User: The target is the large ribosomal RNA subunit accumulation protein YceD from Halorhodospira.

Target sequence: MQALMLPDALAPDDFGAPSRAHEGTLALPTMPRLSPLLATQEGQVWARLEGGLDEAGRRVLEGRIEASVPLTCQRCLGVYHHQVAGAFRVVIVATEEEGEALPDELEPYVSGAAVRPLQVIEEEILLALPVVARHSGNDCGAPEHGAGVEREALSPFASLQGRVRRQADD

Starting minibinder: MTREERVEMARLLILKQHIIEFLENLPKGKDEEHRKSFFKIMQNMLDGQGIPASKGNEKEFIKLAKIVLKELEKLQ

Co-folded model of the target and the binder:
């Protein structure tokens, strides 16, 4: 079945049975939360999004993304392309309260009038990025100006994942 | 954690790590091109957070980066 182009917005009517697929690319520099983290202002993400309904009639967005993201290697300070490939599934809800009412295995996505593919895709990229960006396999050679820096002295940021600073925006 | 909270935490941890790396490696740089790129990357990151980082000289920018890091360390 041929996929439609990625739209700027997915309205409630875009979630039906059978599911409707949207596919295309978005430029990474156009993503306002991601763009400041890019080593260069280049690159794109391919995404396929499917809007449908589950057995309970809830709107479900399923997606796959693939991107080559230009990041600064923290070992050599050069640019490398970090490969992102992933899939996600979220249930579209209008409020946080509705999301809290979902079964625990379902991930809510709180949206206004419409779901914006650029925002959803950007979030998936951000969740997939490494906190410490390095070439794979440590084959890039150590930066000369980084000699003597103990990268291991930095706190293990993965252990902080359970603590969130967001309340000011809600 | 909600999805929005996870996304925001991921973004802030990445920013924090970049500032740490910037401050620890900046005085030891031997490659002017890398140094310019490093400053540009950091300026773009802070500007993207609504912090006016493209103003002032390098010394003023380093001061700003240290202030931002101090605020980000409060996440822990």
């Amino acid at each position: 079945m041929q996929a439609l182009m990625l739209p700027d917005a997915l309205a409630p009517d875009d979630f039906g049975a059978p599911s409707r697929a949207h596919e295309g690319t978005l430029a990474l520099p156009t993503m306002p939360r991601l763009s400041p983290l890019l080593a260069t202002q280049e690159g794109q993400v391919w995404a396929r999004l499917e809007g449908g309904l589950d057995e309970a009639g809830r709107r479900v967005l399923e997606g796959r993304i693939e991107a080559s993201v230009p990041l600064t290697c923290q070992r050599c300070l050069g640019v490398y392309h970090h490969q992102v490939a992933g899939a996600f599934r979220v249930v579209i809800v209008a409020t946080e309260e509705e999301g809290e009412a979902l079964p625990d295995e379902l991930e809510p996505y709180v949206s206004g009038a419409a779901v914006r593919p650029l925002q959803v895709i950007e979030e998936e990229i951000l969740l997939a990025l490494p906190v410490v960006a390095r070439h794979s396999g440590n084959d890039c050679g150590a930066p000369e100006h980084g000699a003597g820096v103990e990268r291991e002295a930095l706190s293990p940021f993965a252990s902080l994942q359970g603590r969130v600073r967001r309340q000011a925006d809600d | 954690m909600t999805r929005e909270e996870r996304v925001e935490m991921a973004r802030l941890l990445i920013l924090k790590q970049h500032i740490i790396e910037f401050l620890e490696n900046l005085p030891k740089g031997k490659d002017e091109e890398h140094r310019k790129s490093f400053f540009k990357i950091m300026q773009n990151m802070l500007d993207g957070q609504g912090i006016p980082a493209s103003k002032g000289n390098e010394k003023e920018f380093i001061k700003l980066a240290k202030i931002v890091l101090k605020e980000l360390e409060k996440l822990q």

All structures and binding outcomes here are predicted rather than measured. What does the binder swap E21G do?

Reply: E21G is predicted to stabilize the complex. In the binder's first helix, E21 rests against target Q74, whereas glycine hardly reaches it. The binder shifts, and its F38 gains a contact with target T72. The benefit may come from shedding a poorly suited glutamate or from the new position. This variant becomes the baseline.

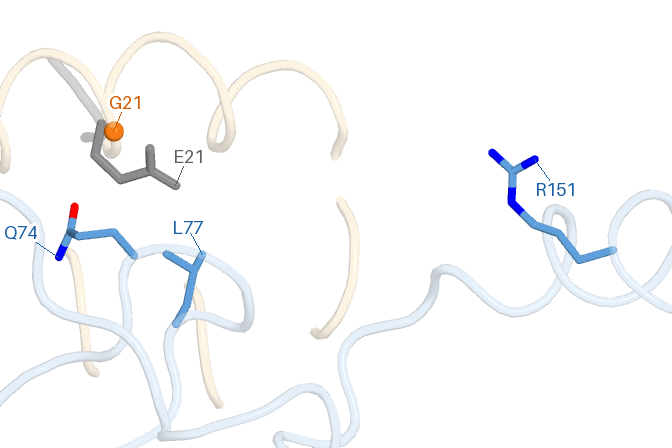
E21G beside target Q74, L77 and R151, with the old side chain in gray, the new residue in orange and target residues in blue. In every panel, a dashed line is a polar contact in that particular model; the discussion ignores those that don't recur across predictions.

User: How does V7N compare?

Reply: Predicted affinity falls sharply, so V7 stays. This first-helix valine nestles against target E123, L126 and L127. Asparagine keeps those neighbors as the binder moves, but a polar amide is probably costly to bury against leucines.

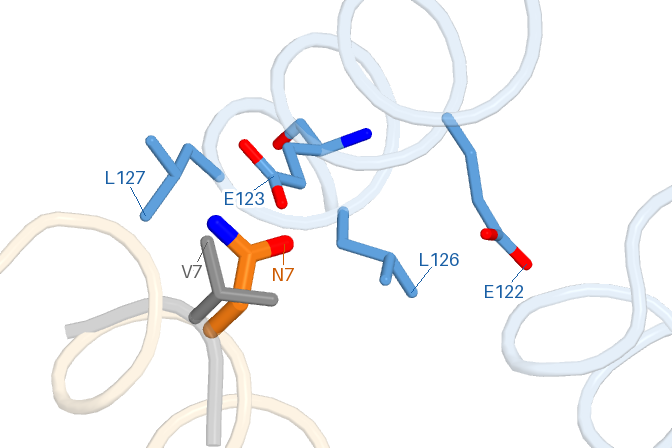
V7N near target E123, L126 and L127, with the old binder overlaid on the new pose.

User: What about I14V?

Reply: Predicted affinity holds about level. In the first helix, I14 contacts target L37 and L129, while the shorter valine keeps only L37. The binder resettles, bringing its A10 against target L127 and its H34 against target G78, which may offset the loss. The baseline keeps I14.

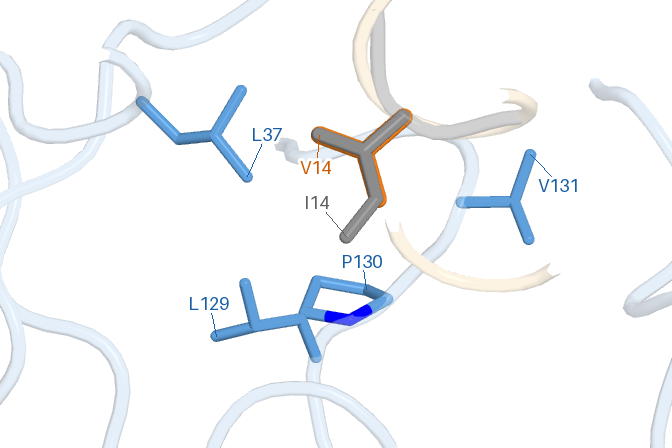
I14V near target L37, L129 and V131, with the old binder overlaid on the new pose.

User: And N25H?

Reply: N25H leaves predicted affinity much the same and is not kept. Late in the first helix, N25 only grazes target Q74 and L77. With the binder slightly differently arranged, histidine hydrogen-bonds to the Q74 backbone and leans on L77, but these added contacts bring no clear benefit.

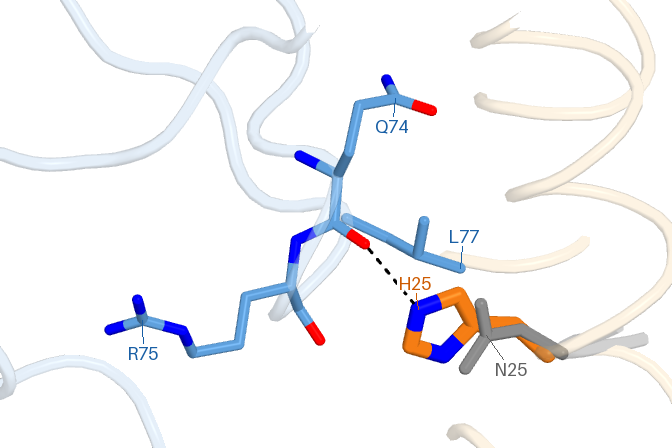
N25H beside target Q74, R75 and L77.

User: What happens with K30R?

Reply: There is little change in predicted affinity, and K30 remains. From the loop between the binder's helices, lysine just brushes target P143. Arginine preserves the positive charge and lies against target L77 as the binder shifts.

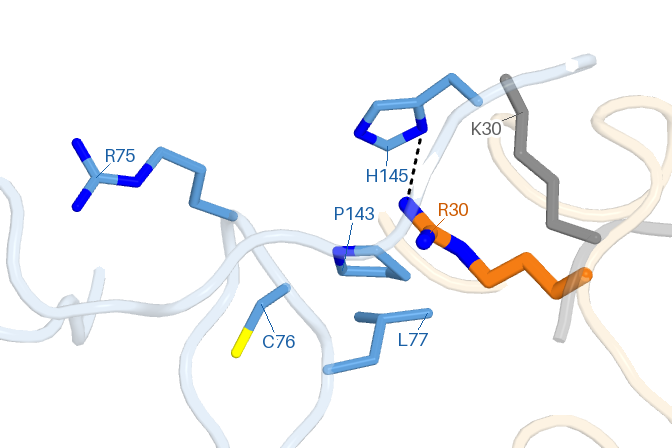
K30R near target L77, P143 and H145, with the old binder overlaid on the new pose.

User: How do G21R and L26F fare together?

Reply: Predicted affinity rises, and both first-helix swaps enter the baseline. Where glycine scarcely met target Q74, arginine hydrogen-bonds to the backbone of target Q74 and R75 and lies along Q74 and L77. The binder moves, and its Q17 also meets Q74. Neither leucine nor phenylalanine at binder position 26 has a lasting target contact. Arginine offers the more visible explanation, but F26 could act through the binder's own fold, so the credit cannot be divided.

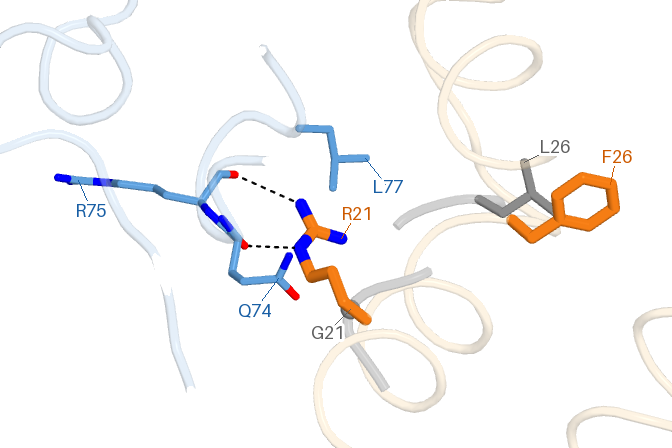
G21R and L26F with target Q74, R75 and L77.

User: What about R21P with N25E?

Reply: The pair is predicted to destabilize the complex severely and is dropped. Proline loses arginine's hydrogen bonds to target Q74 and R75, and E25 gives up the contact N25 has with target L77 in this baseline. The binder shifts, and its Q17 leaves Q74. Proline may also distort the first helix, since it lacks a backbone amide hydrogen, though neither swap is tested alone.

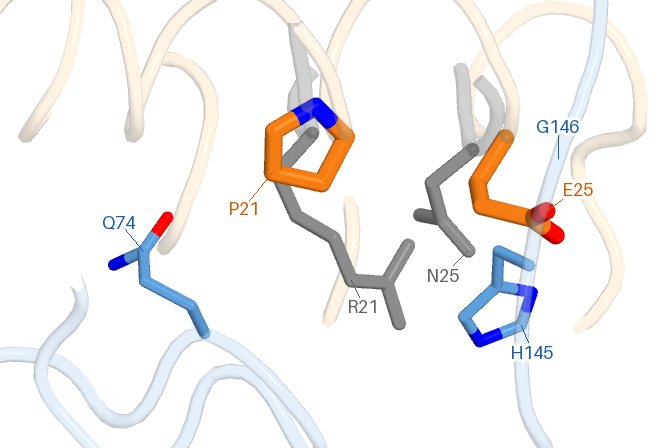
R21P and N25E near target Q74, H145 and G146, with the old binder overlaid on the new pose.

User: And R6L with G48S?

Reply: Predicted affinity falls, so neither is retained. In the first helix, R6 forms a salt bridge with target E107, while leucine merely skims target L127. In the second helix, serine makes fuller contact with target P36 than glycine does. The lost charge pair is a plausible cause, but G48S may contribute.

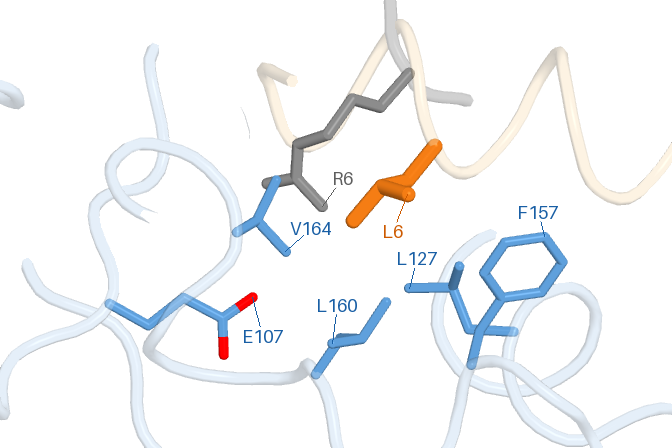
R6L with target E107, L127 and F157.

User: What does G29I do?

Reply: G29I is predicted to stabilize the complex and is carried forward. The loop glycine has no persistent target contact, and isoleucine only grazes target L77 as the binder repositions. So light a touch hardly explains the gain. A branched residue might help by limiting the loop's flexibility.

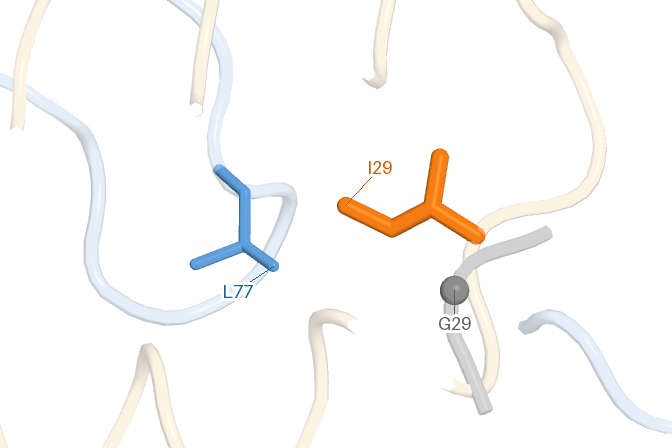
G29I beside target L77.

User: How about R21G together with F38V?

Reply: Predicted affinity rises, making this the baseline. Glycine gives up the hydrogen bonds to the backbone of target Q74 and R75, and binder Q17 loses its hold on Q74. In the second helix, valine keeps phenylalanine's contact with target L77 but not with T72. The binder shifts, and its N25 gains a hydrogen bond to the Q74 backbone. With so much lost, the contacts do not explain the result, and neither swap can take sole credit.

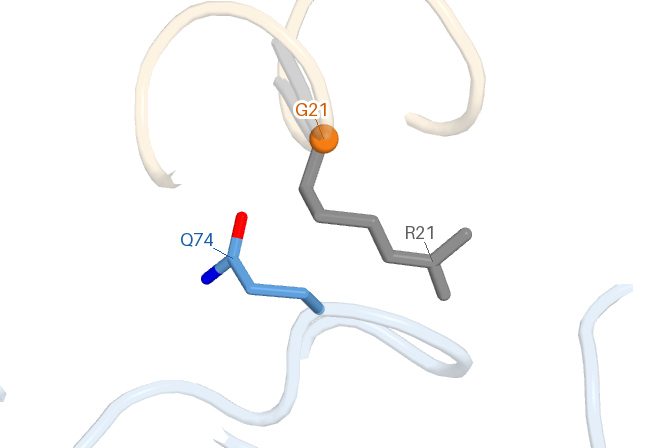
R21G near target Q74, with the old binder overlaid on the new pose.

User: What comes of H18S with N25L?

Reply: Predicted affinity is essentially unchanged, as is the baseline. Both sit in the first helix. Serine largely loses histidine's contact with target Q74. Leucine gives up asparagine's hydrogen bond to the Q74 backbone, but stays on target L77 and adds R75, so new packing may balance the losses.

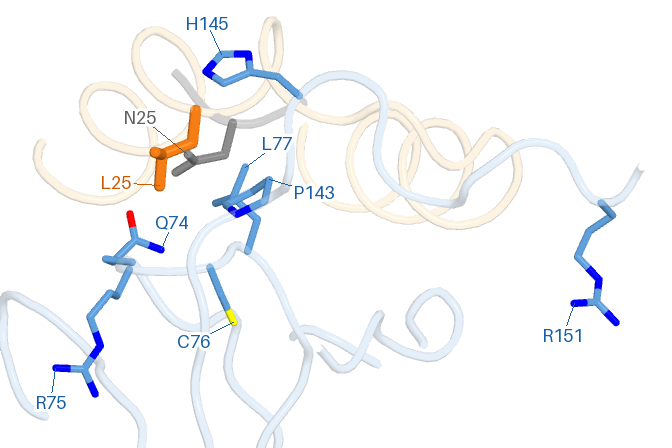
N25L among target Q74, R75, C76 and L77.

User: And V7Y with K28T?

Reply: This variant is predicted to destabilize the complex and is set aside. Tyrosine keeps target E123 and L127 and hydrogen-bonds to target R33, but loses valine's contact with L126. At the end of the first helix, threonine loses lysine's contact with target P143. The ring may fit poorly where valine sits, although either swap could be responsible.

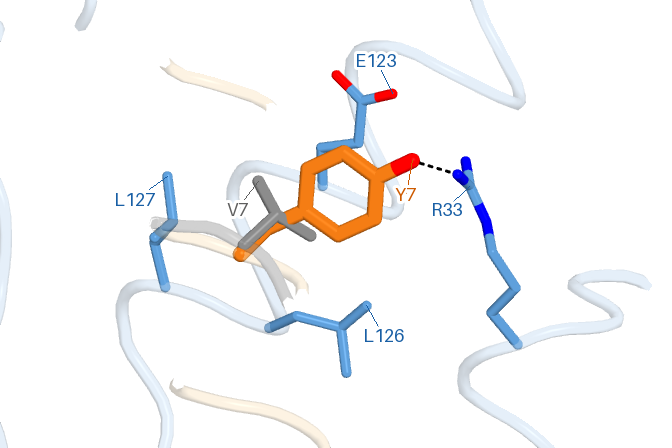
V7Y with target R33, E123, L126 and L127.

User: What is the effect of I41R?

Reply: Predicted affinity barely moves, so I41 stays. Both side chains reach target A39 from the second helix, and arginine adds hydrogen bonds to target T72 and the L77 backbone. Binder H34 switches its hydrogen bond from the backbone of target L77 to that of C76. The new bonds may only repay the cost of taking arginine out of water.

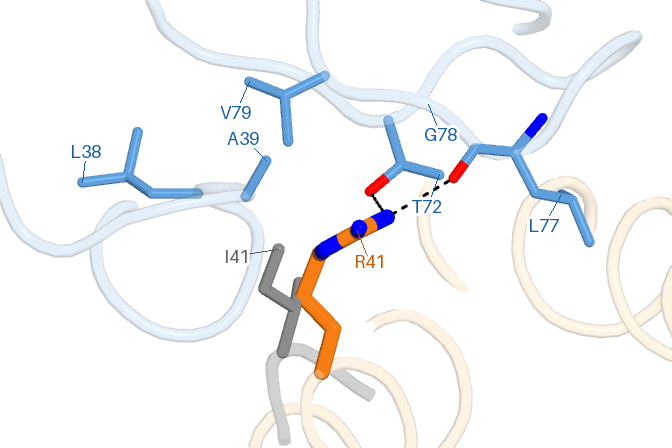
I41R near target A39, T72 and L77.

User: How does P27R do?

Reply: It makes no appreciable difference to predicted affinity and is not adopted. The binder shifts, but neither residue keeps a contact with the target from this spot near the end of the first helix.

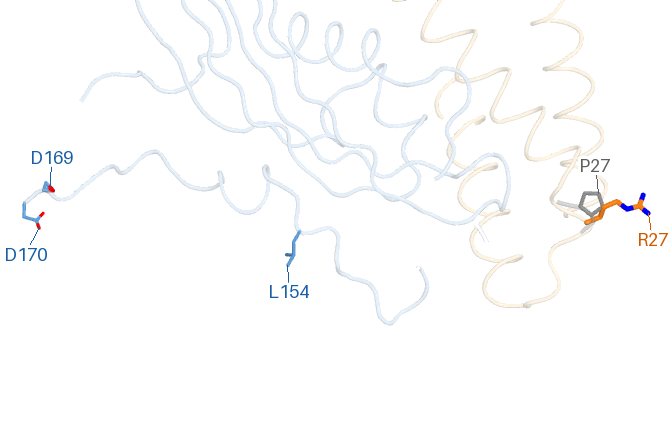
P27R with target L154, D169 and D170.

User: What about L13H?

Reply: Predicted affinity stays about where it is. In the first helix, L13 rests on target V131, and the more polar histidine does too, perhaps using its ring as a packing surface. The baseline retains leucine.

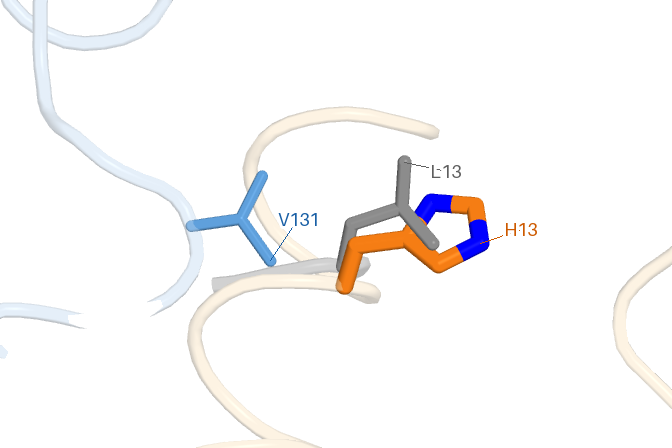
L13H beside target V131.

User: And L13V?

Reply: This swap is also roughly neutral for predicted affinity, and L13 remains. Valine is shorter but still reaches target V131, which suggests that this contact accepts several shapes.

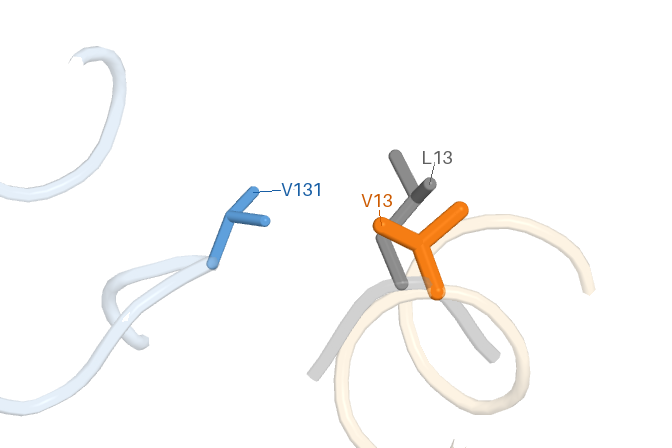
L13V beside target V131.

User: What do Q17E and H34K do together?

Reply: They leave predicted affinity about the same, and neither is kept. In the first helix, glutamate lies against target V131 and V132 just as the similarly shaped glutamine does. In the second, lysine hydrogen-bonds to the backbone of target C76, where histidine uses L77, apparently an even trade.

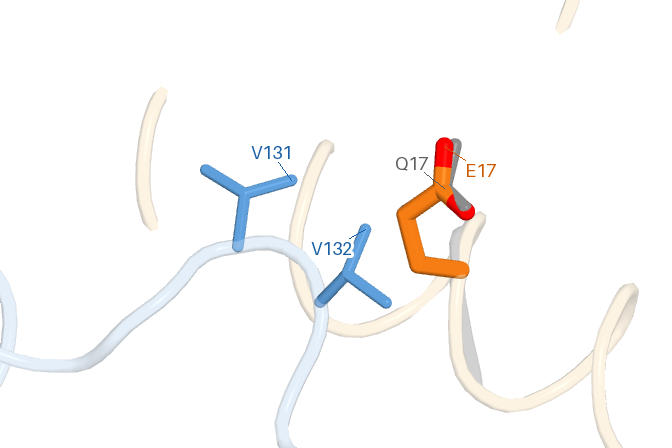
Q17E beside target V131 and V132.

User: Which design is best overall, and what does this target want from a binder?

Reply: The best carries E21G, L26F, G29I and F38V. Its predicted affinity is far above that of the start, and its interface is modelled with confidence.

Final sequence: MTREERVEMARLLILKQHIIGFLENFPKIKDEEHRKSVFKIMQNMLDGQGIPASKGNEKEFIKLAKIVLKELEKLQ

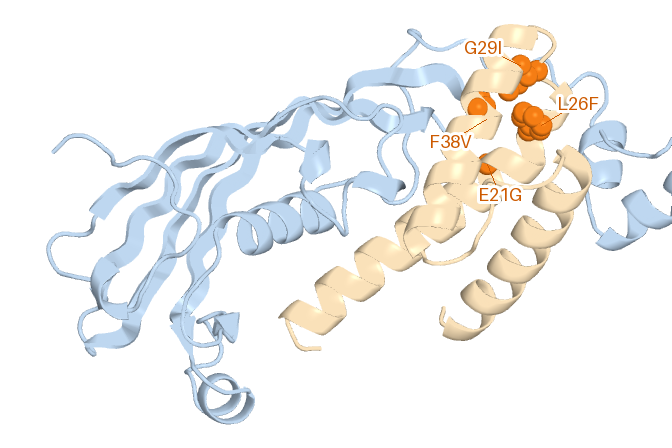
The whole final complex, with the target in pale blue, the binder in pale orange and side chains that differ from the start as orange spheres.

The predictions favor positive charge early in the first helix, where binder R3 pairs with target E107, E123 and E124, and binder R6 with E107. R3 is never varied, so its role rests on contacts alone. They also favor a compact nonpolar residue at binder position 7, against target L126 and L127. Binder I14 and M45 cover target L37, while binder L13 and Q17 meet target V131. Positions 13, 14 and 17 tolerate the replacements tried.

Around target Q74 and L77, the favored binder places I29 and V38 against the leucine, with N25 and H34 hydrogen-bonding to the target backbone, though both polar residues appear replaceable. Glycine is preferred to glutamate at binder position 21, whereas F26 and V38 are supported only in paired swaps. Extra hydrogen bonds in this region do not reliably raise predicted affinity.

The clearest thing to avoid is asparagine at binder position 7. With less certainty about which swap is at fault, the predictions also disfavor R21P with N25E, R6L with G48S, and V7Y with K28T.